# A nanobody against Streptomyces hydroxymyristoyl-ACP dehydratase

## The starting design

The starting design is a 120-residue nanobody that meets its target, hydroxymyristoyl-ACP dehydratase from Streptomyces, mainly through CDR3. Every structure and effect on binding here is computed, not measured.

Target sequence: MLEFAPGSHAVAVRNIPGTHAWFSTHFPRRPVLPGVLLLQDMAELASLVCGDDLRHWRLSSVRTMRFRHFVGPGDQVELTVHVTRRTAGSCEVRAEARVEGRTVATARRLVLTAREAS

Starting binder: QVQLQESGGGLVQAGGSLRLSCAASGSTFNITRMGWYRQAPGKQRELVAAITSGGTKTYANSVKGRFTISRDNAANTVYLQMNSLKPEDTAVYYCNVRKEIIPGLNVPYWGQGTQVTVSS

Numbering is sequential along each chain, with no antibody scheme, and all mutations are in the binder.

Binder I101 and I102 rest against E44 on a target helix, and V107 meets target L48. L105 lies among target A12, R14 and D41. P103 makes a backbone hydrogen bond to target R14, and N106 pairs backbone to backbone with V13 on a target strand. Near the target's N-terminus, binder P108 touches E3, Q1 and Y109 touch F4, and W110 hydrogen-bonds to the backbone of L2. This design is the first lead.

## CDR3 between helix and strand

The I101E, I102F, Y109F mutant is set against the current lead, and its predicted binding is inferior. It has no reliable placement on the target. I101E puts an acid where isoleucine lay against target E44, so charge repulsion is a plausible contributor.

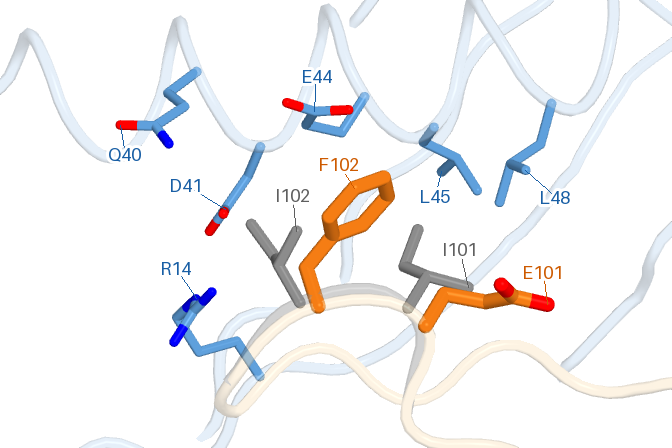
I102F and I101E near target D41, E44 and L48, with old side chains gray, new ones orange and target residues blue. Each close-up shows one of several predicted models, with close polar atoms joined by dashes; the text counts only contacts that most of the models share.

For I101M, L105V, V107L, predicted affinity declines from the current lead, and the model cannot settle on a pose. All three positions stay hydrophobic, which suggests that shape also matters against target E44, A12 and L48.

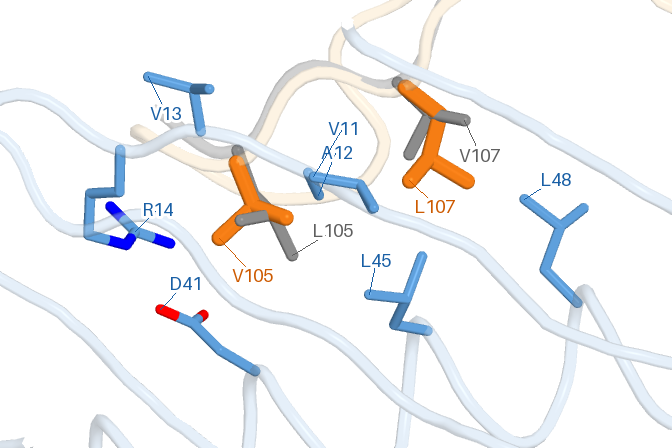
L105V and V107L, overlaid on the earlier pose, near target A12, R14, D41 and L48.

The binder with R98S, P103R, L105V is a weaker predicted hit than the current lead, with an uncertain position. R98 had no steady contact to lose. P103R may loosen the loop while bringing a positive charge toward target R14.

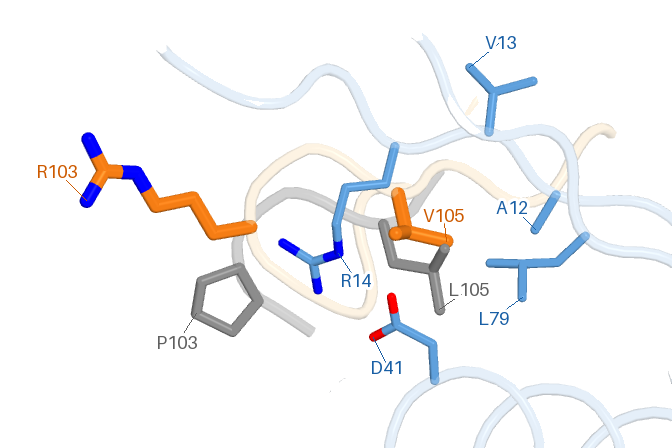
L105V and P103R, overlaid on the earlier pose, near target A12, R14 and D41.

With I102F, L105F, V107M, expected affinity is diminished versus the current lead. No dependable pose emerges. Rigid rings may fit poorly where aliphatic side chains met target E44 and R14.

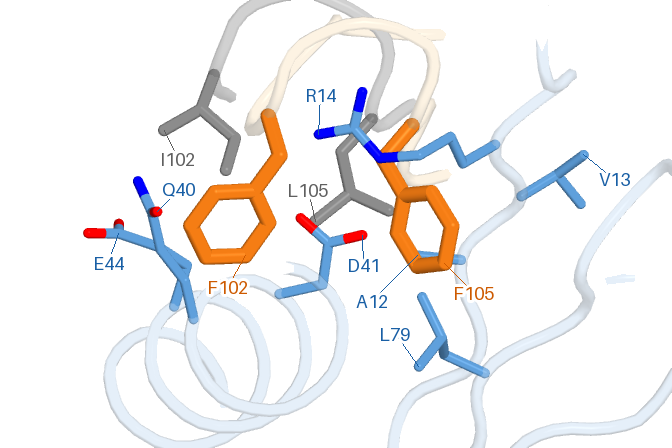
L105F and I102F, overlaid on the earlier pose, near target R14, D41 and E44.

## The loop beside target R14

Compared with the current lead, I102P, G104Y, L105N is predicted to bind less well, and its placement is unresolved. G104 only grazed target V13, R14 and N15, but glycine can adopt backbone angles that other residues resist. Asparagine also gives up the nonpolar surface of L105.

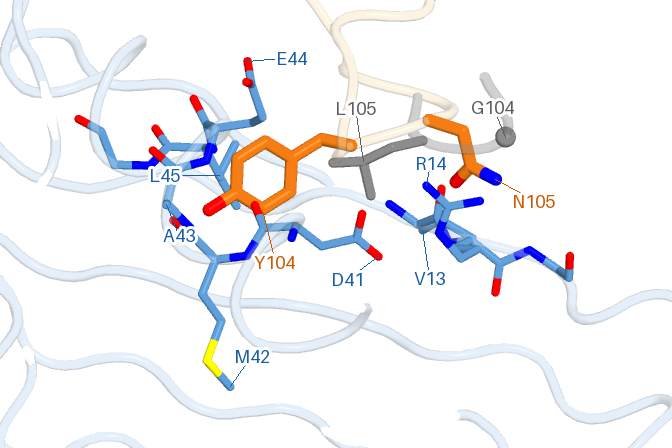
G104Y and L105N, overlaid on the earlier pose, near target V13, R14, N15 and D41.

Modelled affinity for G104W, L105W, P108M falls below the current lead's. Adjacent tryptophans may crowd the target strand around R14, though no trustworthy pose is available to show it.

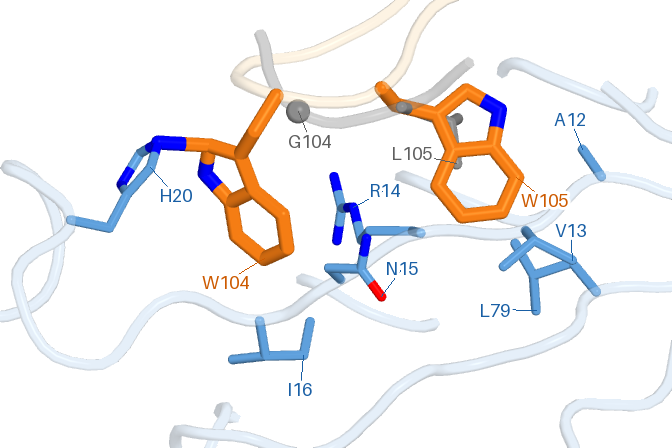
L105W and G104W near target A12, V13, R14 and N15.

The I102K, L105H, N106Y mutant is a weaker computed hit than the current lead. Lysine could in principle pair with target E44, yet the binder finds no consistent seat. Histidine, meanwhile, places a polar ring where leucine met target A12, R14 and D41.

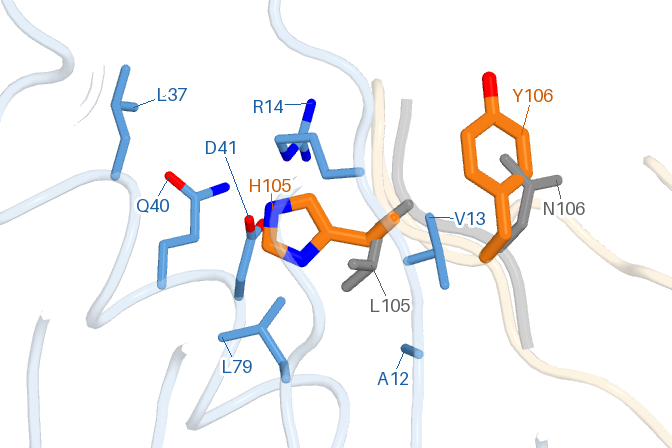
L105H and N106Y, overlaid on the earlier pose, near target A12, V13, R14 and D41.

For G104D, N106D, P108A, predicted affinity is reduced relative to the current lead, and the pose is doubtful. Aspartate could still make the backbone bond from position 106 to target V13, so the cause may lie in the added charge, the lost glycine or the change beside target E3.

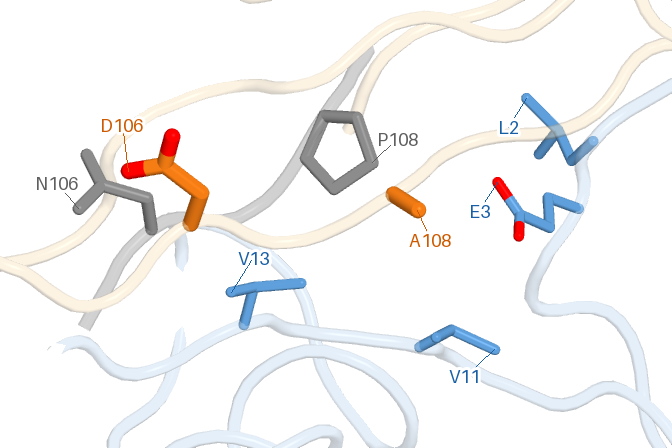
P108A and N106D near target E3, V11 and V13.

Against the current lead, G104Y, L105F, N106D shows inferior predicted binding and cannot be placed with confidence. It rewrites the stretch that follows target A12 to N15, and each of its mutations has already appeared in another losing combination.

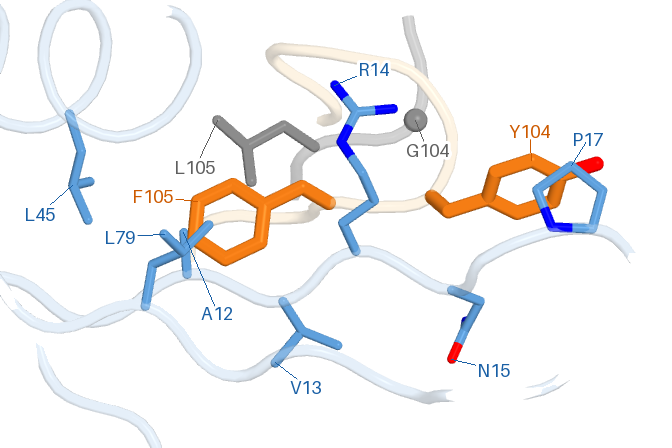
L105F and G104Y, overlaid on the earlier pose, near target A12, V13, R14 and N15.

## The flanks of the loop

Expected affinity for I102P, G104S, P108M drops from the current lead. L105 is retained, but the pose is still unreliable. A new proline at the contact with target E44, together with the loss of glycine, may distort the turn.

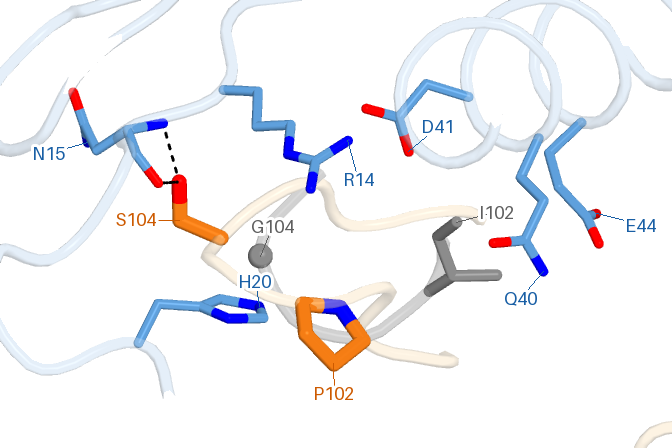
G104S and I102P near target R14, N15 and E44.

The binder with F29D, V107L, P108I is a stronger predicted hit and becomes the current lead. I108 keeps the contact with target E3, adds V11 and V13, and forms a backbone-to-backbone hydrogen bond with V11. Proline lacks an amide hydrogen, so replacing it plausibly extends the strand pairing. Methionine and alanine also offer that hydrogen, but appeared only in losing combinations.

Binder residue 107 shifts from target L48 to F4, while R98 gains target V13 and I101 gains L48. Position 29 in CDR1 has no steady contact before or after. All three mutations carry forward, and none can be credited alone.

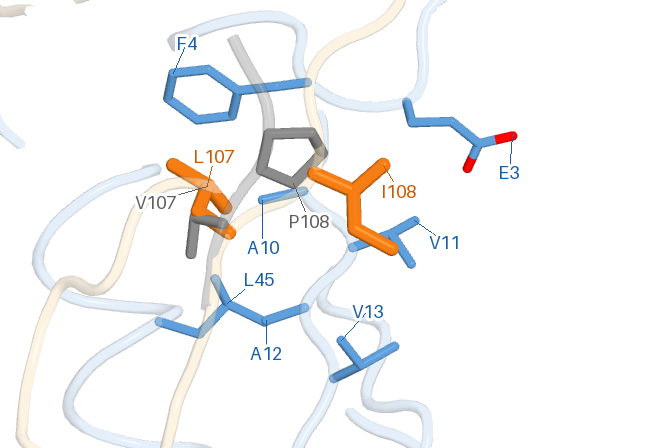
P108I and V107L near target E3, F4, V11 and V13.

With I101K, I102T, I108Y, predicted affinity is greatly diminished versus the current lead, and no firm pose remains. Polar residues replace the isoleucines against target L48 and E44, and tyrosine may be too large beside target V11 and V13.

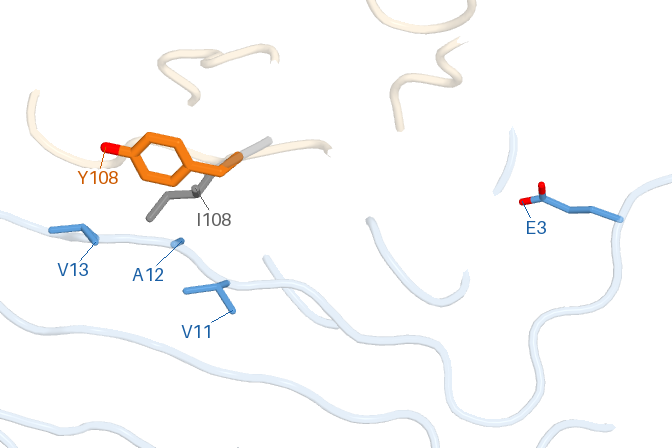
I108Y near target E3, V11, A12 and V13.

The R98S, L107F, I108A mutant is predicted to be far inferior to the current lead, with no settled placement. Serine and alanine shorten the side chains that covered target V13, which may strip useful packing. Phenylalanine also changes the shape presented to target F4.

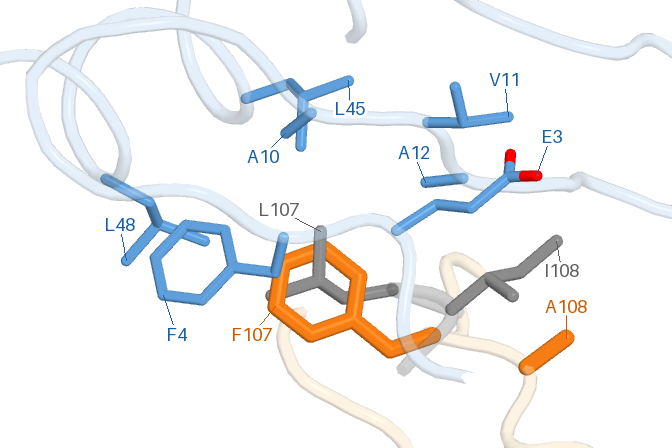
L107F and I108A near target E3, F4, V11 and L48.

For K57P, L107V, I108L, computed affinity improves greatly, and this mutant becomes the current lead with D29 retained. The restored V107 leaves target F4 and returns to L48. L108 keeps the backbone bond to target V11 and now lies against A12 and V13, away from E3. This pair may let the loop fit helix and strand together. Position 57 in CDR2 has no steady contact in either form, so contacts cannot explain any part it plays.

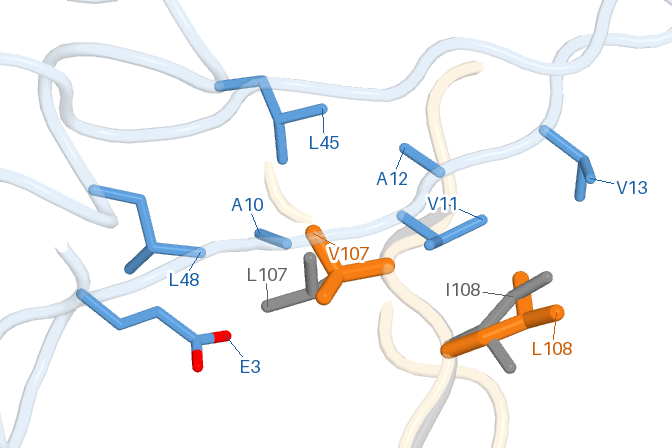
I108L and L107V near target V11, A12, V13 and L48.

## Along target A12 and L48

The binder with I101L, L105F, Y109G is a much weaker predicted hit than the current lead, and its pose is indeterminate. In the lead, I101 only brushes the target helix and Y109 only brushes L48. Suspicion therefore falls on the lost fit of L105 among target A12, R14 and D41, although glycine could also loosen the loop's base.

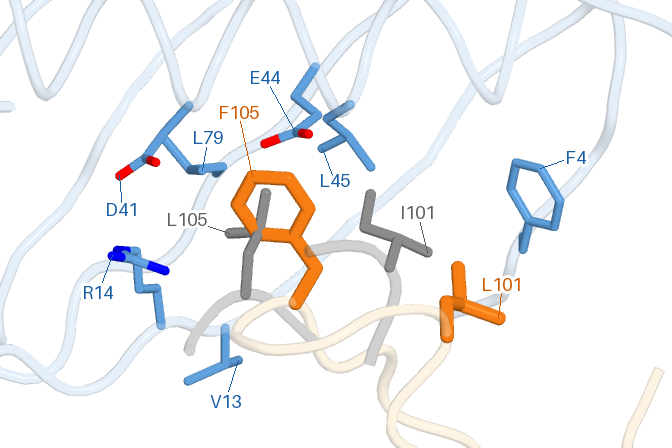
L105F and I101L near target R14, D41, E44 and L45.

With G104Q, V107L, L108W, modelled affinity is sharply reduced from the current lead, and no credible pose is found. Tryptophan may overfill the leucine's place against target A12 and V13, while the glycine and the valine facing target L48 are lost too.

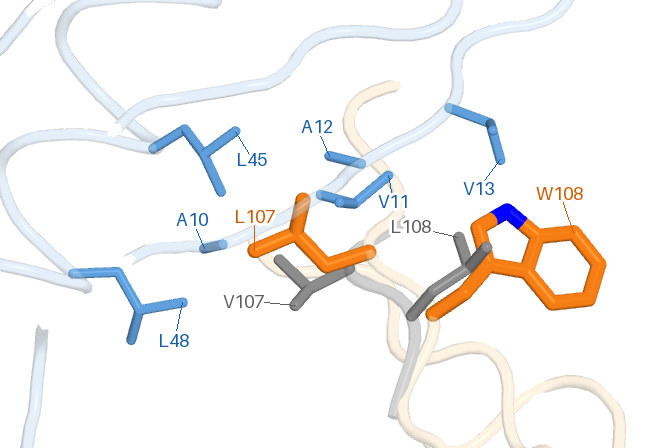
V107L and L108W, overlaid on the earlier pose, near target V11, A12, V13 and L48.

Set against the current lead, I102L, N106D, V107L has far poorer predicted binding. Here the contacts can be read: L102 still meets target E44, and D106 keeps the backbone bond to V13. Binder G104 even gains a backbone bond to target N15, and L108 gains contact with V11. L107, however, only skims target L48 and its neighbours. That looser fit or the new charge may be costly, but leucine at 107 was also part of an earlier gain, and the contacts do not fully explain the drop.

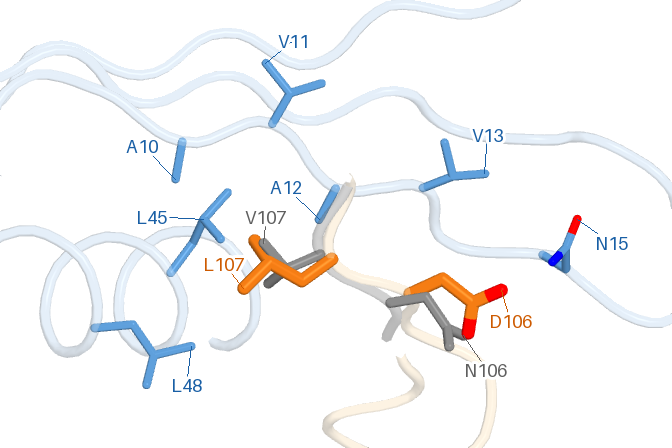
V107L and N106D near target V11, V13, N15 and L48.

Predicted affinity for G104W, L105F, N106I falls steeply from the current lead, leaving the binder without a clear position. Bulky hydrophobic residues now fill the stretch beside target V13 and R14, where they may disrupt the turn and its backbone pairing.

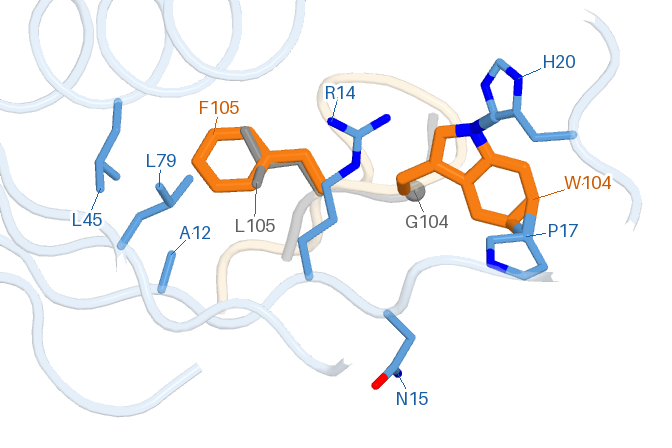
L105F and G104W near target A12, R14 and N15.

## What this target wants

The best design carries F29D, K57P and P108L relative to the start. It is predicted to bind far better, and its modelled interface is moderately confident.

Final binder: QVQLQESGGGLVQAGGSLRLSCAASGSTDNITRMGWYRQAPGKQRELVAAITSGGTPTYANSVKGRFTISRDNAANTVYLQMNSLKPEDTAVYYCNVRKEIIPGLNVLYWGQGTQVTVSS

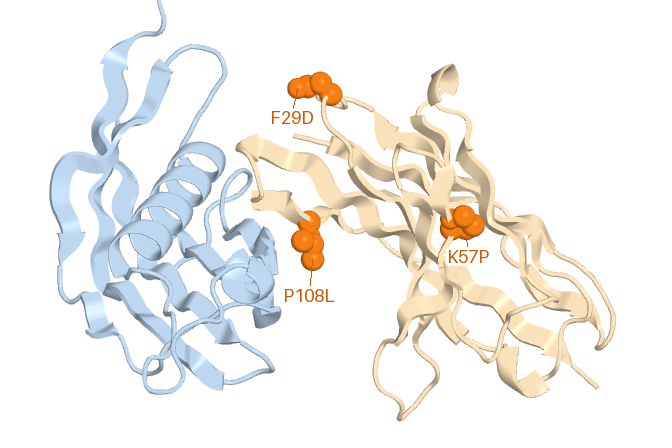
The final complex, with the target pale blue, the binder pale orange and the side chains that differ from the start as orange spheres.

The predictions favor a CDR3 that pairs with the target strand through its backbone, from binder 106 to target V13 and from binder 108 to target V11, with P103 bonded to target R14. Position 108 does best with a branched aliphatic side chain, leucine in the best design, while binder R98 also covers target V13.

They also favor keeping L105 among target A12, R14 and D41, I102 against target E44, and the compact V107 against target L48. G104 and N106 are worth preserving. Every mutant that altered any of positions 102 to 106 is predicted to bind worse, so aromatic bulk, added charge and new prolines are best avoided there, as are large rings at 108. D29 and P57 come with the gains but have no demonstrated role. Because mutations always came in threes, these preferences are inferences from combinations.